User: What chemical problem does this site pose for a nanobody?

Reply: The target is a DUF2835 domain-containing protein from Wenzhouxiangella sp. AB-CW3. The site mixes strand backbone, which offers hydrogen bonds, with hydrophobic, aromatic and charged side chains. A binder has to cover the oily parts without stranding polar groups away from water. All structures and binding effects here are computed, and none is measured.

User: These are the starting sequences, numbered sequentially along each chain rather than by an antibody scheme.

Target: MPRYILDLDISAETYLSYYQGRAATVFAVDRQGRRLRFPAMALRNHITHTGIHGTFCLETDDNHRLVGFRRLKSSW

Nanobody: QVQLQQSGGGLVQAGGSLRLSCAASGRISIVRSMGWFRQAPGKEREFVGGIRLDSGSITYADSVRGRFTISRDDAKATVYLQMNSLKPEDTAVYYCATPVTLPGPGTIEVGLIWGQGTQVTVSS

In silico complex, binder last:
Amino acid sequence: MPRYILDLDISAETYLSYYQGRAATVFAVDRQGRRLRFPAMALRNHITHTGIHGTFCLETDDNHRLVGFRRLKSSW
Amino acid sequence: QVQLQQSGGGLVQAGGSLRLSCAASGRISIVRSMGWFRQAPGKEREFVGGIRLDSGSITYADSVRGRFTISRDDAKATVYLQMNSLKPEDTAVYYCATPVTLPGPGTIEVGLIWGQGTQVTVSS
Repeated sequence: MPRYILDLDISAETYLSYYQGRAATVFAVDRQGRRLRFPAMALRNHITHTGIHGTFCLETDDNHRLVGFRRLKSSW
Repeated sequence: QVQLQQSGGGLVQAGGSLRLSCAASGRISIVRSMGWFRQAPGKEREFVGGIRLDSGSITYADSVRGRFTISRDDAKATVYLQMNSLKPEDTAVYYCATPVTLPGPGTIEVGLIWGQGTQVTVSS
């Protein structure tokens, strides 16, 4: 299962403006320079009052579908 | 746009010390944290440590904890990596990085802005 380590720093204002119908897709580049995309809805369970911050592990299946998205403890 | 300019680095004997600098320019108001990474030949880039500039909270990788120290000078928009008790295993290109979010039509683009890299070589 491919895993991607993403470092995110998205303000609450930015996320809400896109979630409210402007943006449905997140394009991300991981620490290794690999490009991926996933629906912005995947971030909904990680939003706090300041936004989405930290280091995340994204997992995909063999068809590049999102199967896991979790926050790691080593945030910076 | 944000640009990260690195300085420092070089060749040092085991047990020695070096200090790396990472200076941010451009739209520095969007820089909310700074991380240090390193990449040894033939290996993936790995996290070394980072600082959250709003809180001052600092995180280190286990391999460098107790030997490396991150500090900052806000007037110069610069973050430092003080590397002490250096080992040959610390030999790598060191990069600083900051997370960015770039809005686009119908998309959110996220990733890291990287400095240009600085070679650190630790000889035995």

Each step makes a swap in the nanobody and is compared with the parent sequence, the best so far. What does Gly106Asn in CDR3 do?

Reply: Predicted binding is improved. Glycine only grazes the target's Ala23, Ala24 and Thr25, whereas asparagine forms a backbone-to-backbone hydrogen bond with Thr25. The binder's Pro105 and Thr107 also gain backbone hydrogen bonds, to the target's Arg22 and Tyr18 respectively. Asparagine suits turns and may help the loop settle. It joins the parent sequence.

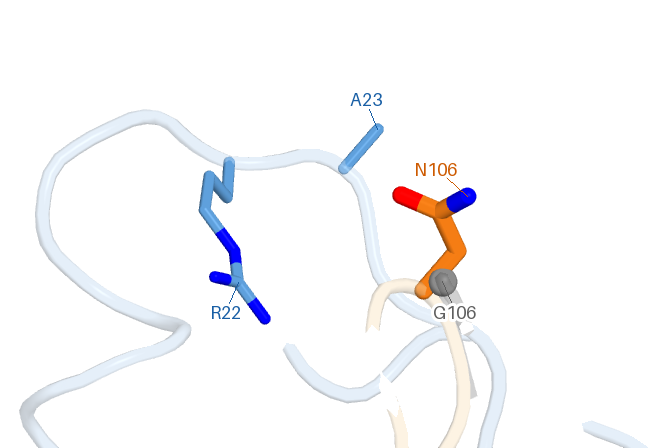
Gly106Asn beside the target's Arg22 and Ala23, with the old side chain gray, the new one orange and target residues blue. Here and below, any dashes link polar atoms that lie close in one sampled model; only those that persist from model to model count as bonds in the text.

User: What about Gly111Ser, further along CDR3?

Reply: Predicted affinity is essentially unchanged. Glycine skims the target's Asp7 and Val29. Serine rests against Val29, and the binder's Arg52 gains a salt bridge to the target's Asp9, but these bring no net benefit. Gly111 stays.

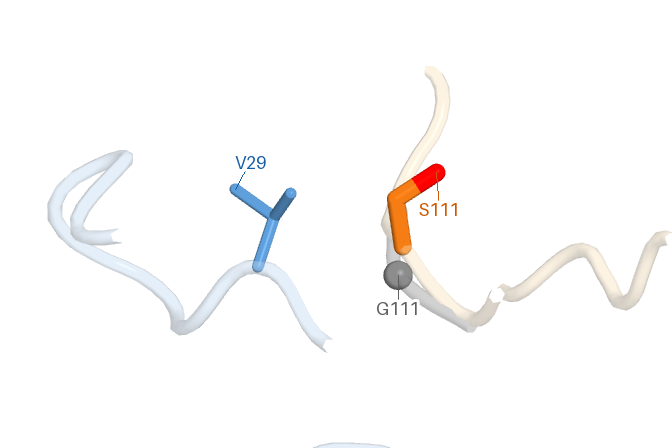
Gly111Ser with the target's Val29.

User: And Ile108Arg, in the same loop?

Reply: The calculation strongly disfavors it. Isoleucine lies against the target's Tyr18 while its backbone pairs with Thr25 and Phe27. With arginine, no reliable bound arrangement emerges, so its contacts are unknown. A long, charged side chain probably fits this hydrophobic spot poorly.

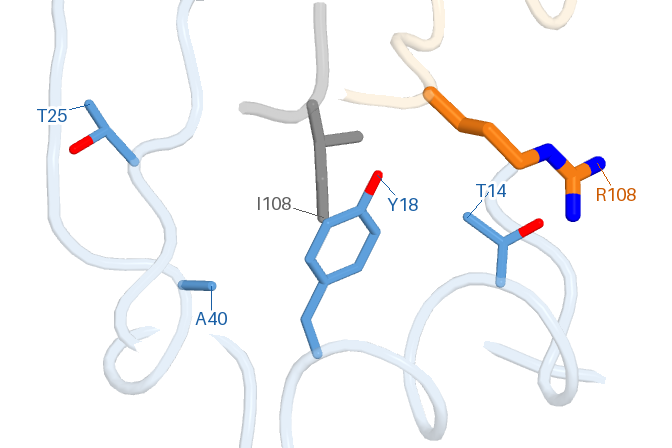
Ile108Arg laid onto the parent's pose, with the target's Thr14, Tyr18, Thr25 and Ala40.

User: How does Asn106Val fare?

Reply: This variant is expected to be a weaker binder. Valine loses the backbone bond to the target's Thr25 and only brushes that region. The binder's Thr107 now touches Thr25 but loses its bond to Tyr18, and Thr101 leaves the target's Ile10. Valine branches close to the backbone, which may resist the loop shape that asparagine allows.

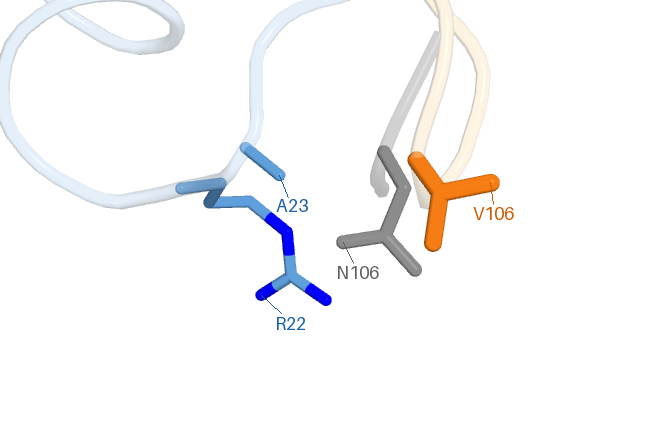
Asn106Val near the target's Arg22 and Ala23.

User: What happens with Ser33Ile in CDR1?

Reply: Predicted binding is reduced. Both residues touch the target's Trp76, so the contacts don't explain the drop. The larger, branched side chain may be awkward there.

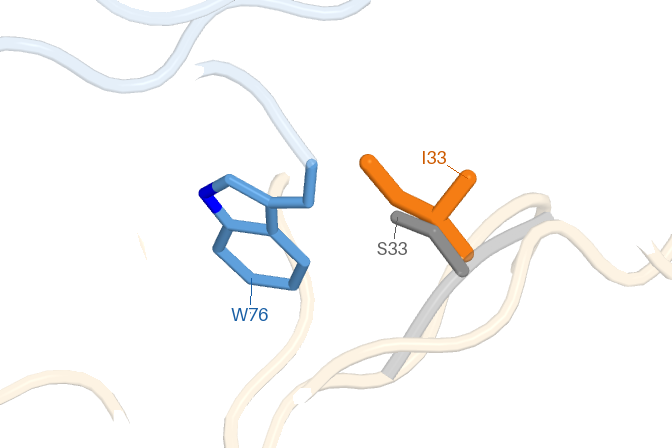
Ser33Ile against the target's Trp76.

User: What does reversing a CDR3 charge with Glu109Arg do?

Reply: Predicted affinity is higher. Glutamate hardly reaches the target's Phe27, while arginine lies against it. An aromatic face is electron-rich, so a positive, flat guanidinium group is plausibly a better neighbor than a carboxylate. Arg109 is carried forward with Asn106.

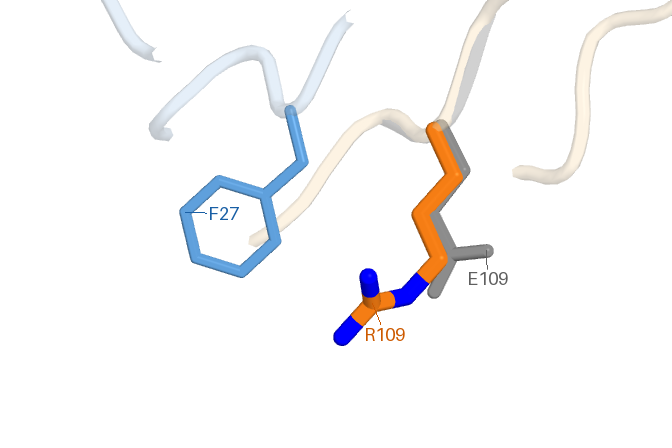
Glu109Arg with the target's Phe27.

User: And Arg109Leu at that position?

Reply: Predicted affinity is much lower. Leucine still touches the target's Phe27, but the binder's Thr59 loses its hydrogen bond to the target's Ser75 backbone, and Pro103 leaves the target's Thr14. Touching the ring is apparently not enough, and arginine's charge or reach may be what counts.

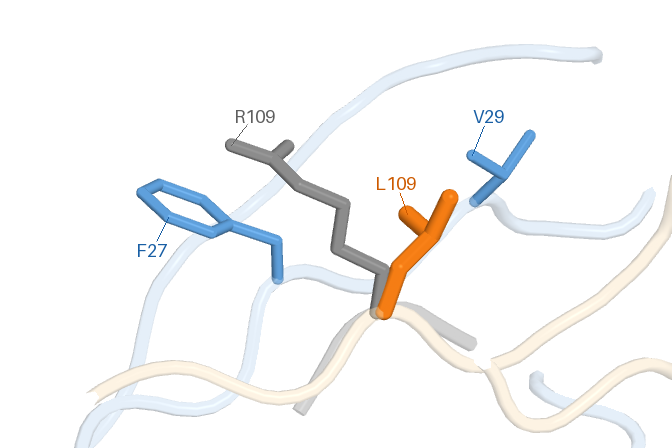
Arg109Leu with the target's Phe27 and Val29.

User: What comes of Gly35Asp in CDR1?

Reply: It is heavily disfavored by the calculation. Glycine sits just within reach of the target's Trp76, and the aspartate variant has no dependable modelled pose. A side chain here may take space the tryptophan needs, and burying a charge would add to the cost.

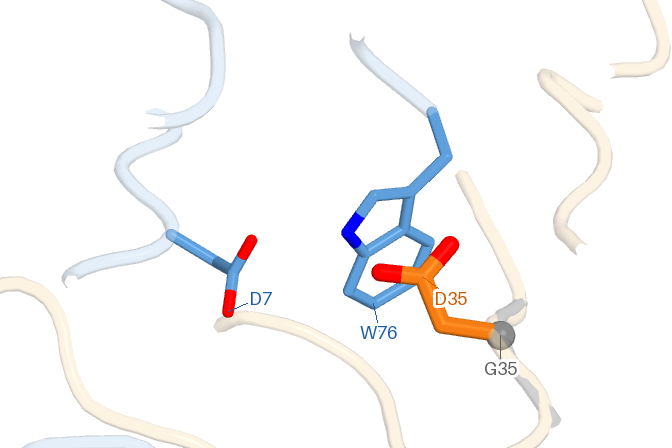
Gly35Asp laid onto the parent's pose, with the target's Asp7 and Trp76.

User: How about Val110Met in CDR3?

Reply: The swap reduces predicted binding. Valine nestles among the target's Leu8, Ile10 and Ala28, with its backbone paired to Phe27 and Val29. Methionine keeps that pairing and still meets Leu8 and Ile10, but trades Ala28 for Val26. Compact, strand-favoring valine probably fits better than a long, flexible chain.

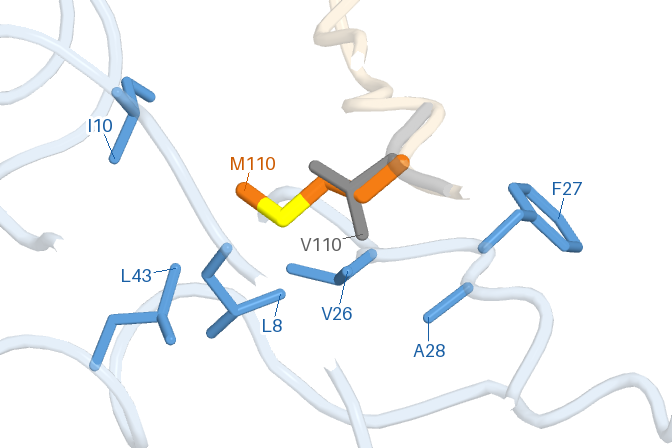
Val110Met among the target's Leu8, Ile10, Val26, Phe27, Ala28 and Leu43.

User: What does Gly35Val do?

Reply: Predicted affinity is lower. Valine makes fuller contact with the target's Trp76 than glycine does, but the binder's Phe37 and Leu112 lose that tryptophan, and Glu44 leaves the target's Gln32. New contacts with the target's Asp9, Ser11 and Ser74 do not compensate. Even an uncharged side chain seems to nudge Trp76 out of place.

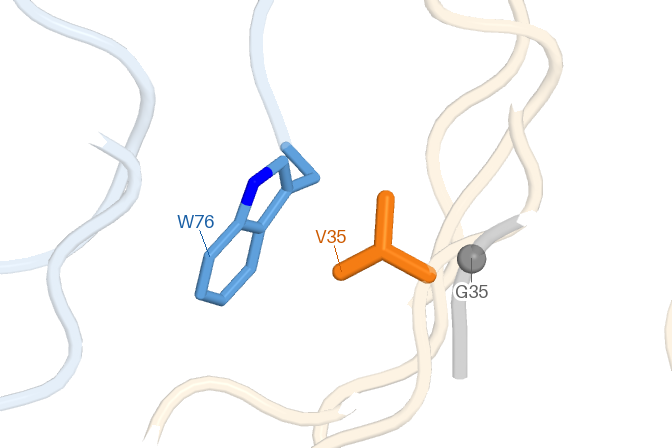
Gly35Val beside the target's Trp76.

User: What about Ile108Val?

Reply: Predicted binding stays about level. Like isoleucine in the current parent, valine touches the target's Tyr18 and Val26 and keeps the backbone bonds to Thr25 and Phe27. The extra carbon appears dispensable, though Ile108 is retained.

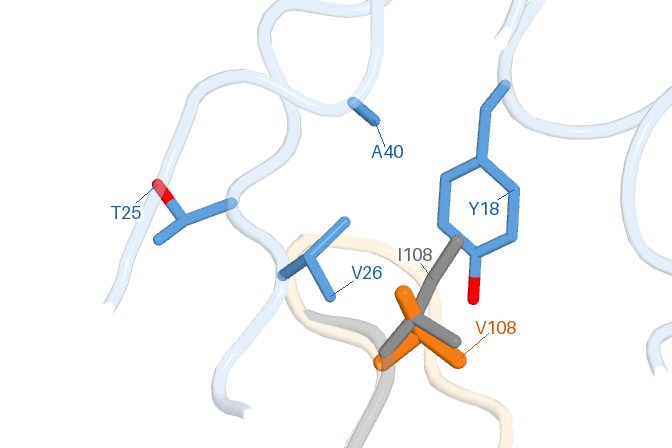
Ile108Val with the target's Tyr18, Thr25, Val26 and Ala40.

User: And Arg52Ile in CDR2?

Reply: The calculation is largely indifferent to it. Arginine lies against the target's Trp76 and hydrogen-bonds to its backbone. Isoleucine keeps only the packing, which suggests that the bond adds little overall. Arg52 remains.

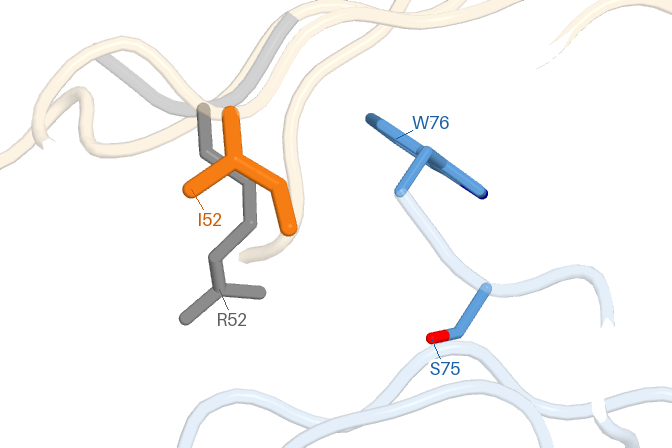
Arg52Ile near the target's Ser75 and Trp76.

User: How does Leu112Pro in CDR3 turn out?

Reply: It is expected to be a far weaker binder. Leucine spans the target's Asp7, Arg31 and Trp76, while proline merely grazes Val29. The binder's Pro99 picks up Asp7, but Glu44 loses the target's Gln32. Proline lacks leucine's reach, and its ring may also distort the backbone near the paired strand.

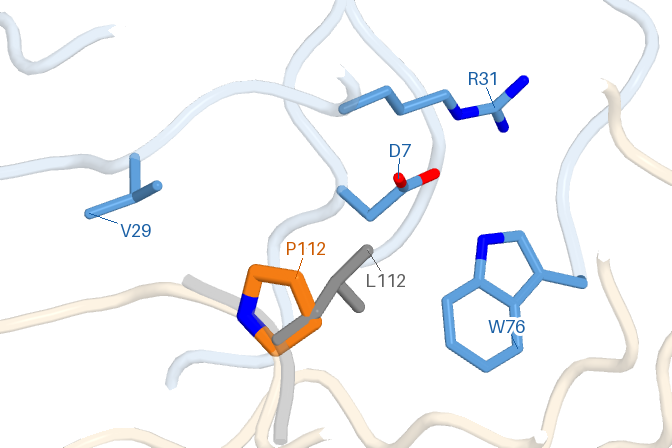
Leu112Pro with the target's Asp7, Val29, Arg31 and Trp76.

User: What is the effect of Gly50Asn in CDR2?

Reply: Predicted binding is sharply reduced. Asparagine presses on the target's Trp76, which glycine scarcely meets. The binder's Phe47 loses Trp76, Thr59 loses its bond to the target's Ser75, and Glu44 parts from Gln32. This glycine, too, probably leaves room for the tryptophan.

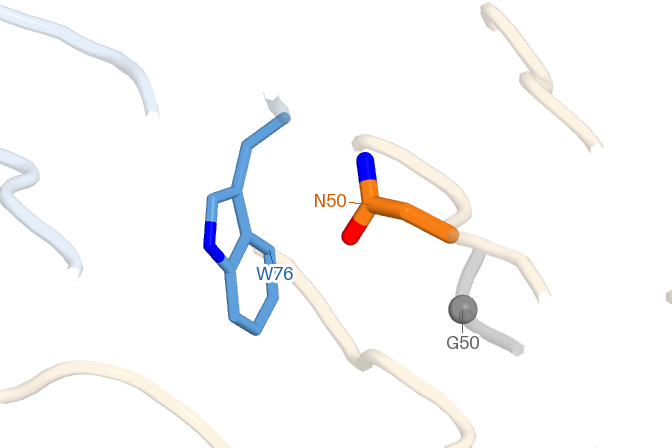
Gly50Asn beside the target's Trp76.

User: What about Ser33Thr?

Reply: The calculation disfavors it. Threonine touches the target's Trp76 as serine does, but the binder's Glu44 and Trp114 lose the target's Gln32 and Arg31, respectively. Threonine keeps the hydroxyl yet branches like isoleucine, so bulk near the backbone may be the shared problem.

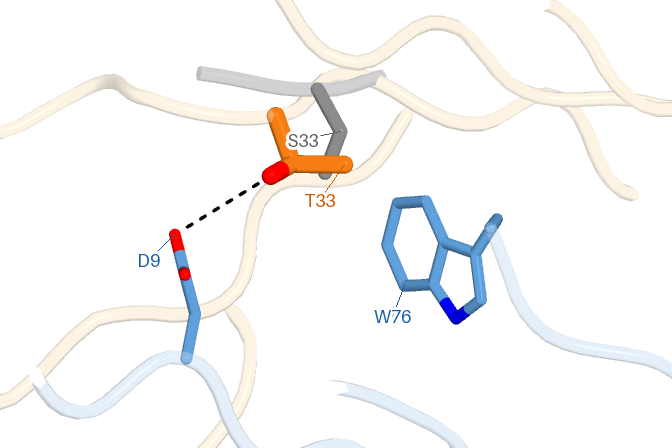
Ser33Thr with the target's Asp9 and Trp76.

User: And Ile108Leu?

Reply: There is no clear change in predicted affinity. Leucine preserves the backbone pairing and the contacts with the target's Tyr18 and Val26, and also reaches Ile10. Aliphatic character seems to matter more here than exact shape. The parent keeps isoleucine.

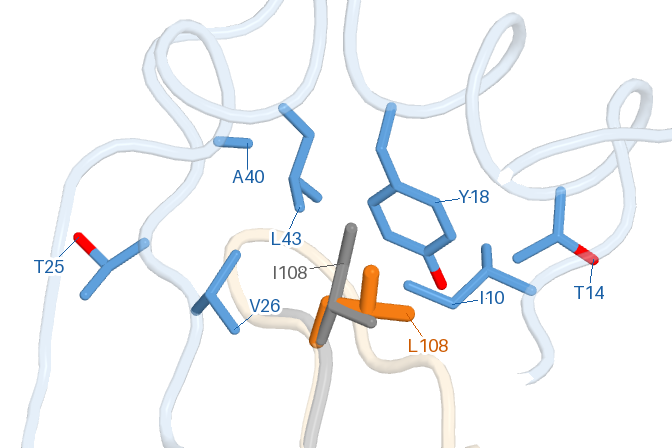
Ile108Leu among the target's Ile10, Thr14, Tyr18, Thr25, Val26, Ala40 and Leu43.

User: What happens with Gly35Arg?

Reply: Predicted affinity is far lower. Unlike glycine, arginine leans on the target's Trp76, forms a salt bridge with Asp7 and hydrogen-bonds to the Leu8 backbone. The binder's Ser33 and Arg52 gain contacts too. However, the new charge sits near the target's positive Arg31, the binder's Phe37 and Pro99 lose Trp76, and Glu44 loses Gln32. Acidic, aliphatic and basic replacements all fall short, which points to crowding.

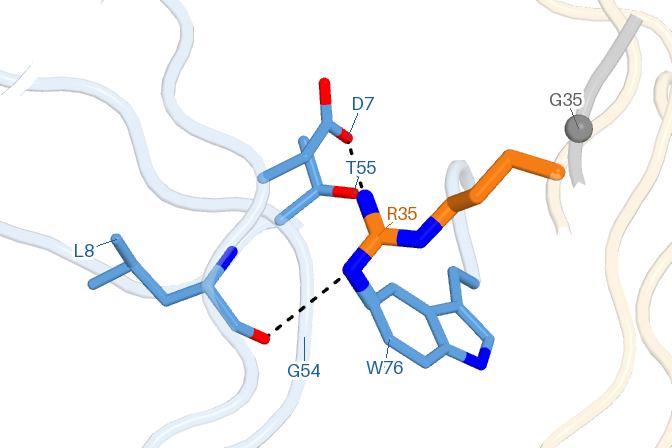
Gly35Arg with the target's Asp7, Leu8, Gly54, Thr55 and Trp76.

User: Which design comes out best overall?

Reply: The one carrying Gly106Asn and Glu109Arg. It is expected to be a much stronger binder than the starting nanobody, and its interface is predicted with confidence.

Final sequence: QVQLQQSGGGLVQAGGSLRLSCAASGRISIVRSMGWFRQAPGKEREFVGGIRLDSGSITYADSVRGRFTISRDDAKATVYLQMNSLKPEDTAVYYCATPVTLPGPNTIRVGLIWGQGTQVTVSS

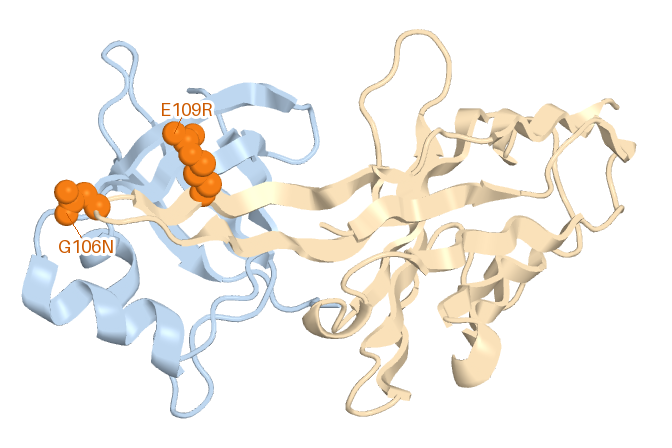
The whole final complex, with the target pale blue, the binder pale orange and the side chains at Asn106 and Arg109 as orange spheres.

User: So what does this target want from a binder?

Reply: The predictions favor a CDR3 whose backbone, at binder positions 106, 108 and 110, pairs with the target's strand from Thr25 to Val29. Along it, they prefer asparagine at 106, isoleucine, valine or leucine at 108, arginine at 109 against the target's Phe27, and compact valine at 110.

They also favor a roomy seat for the target's Trp76, lined by the binder's Phe37, Phe47, Pro99 and Leu112, with small serine at 33 and glycine at 35 and 50. Position 52 accepts arginine or isoleucine, and 111 accepts glycine or serine. The binder's Arg32 keeps a salt bridge to the target's Asp9, though no step tests it.

The calculation argues against arginine at 108, leucine at 109, methionine at 110, proline at 112, branched residues at 33 or 106, and filling the space at 35 or 50, even when doing so creates attractive new contacts.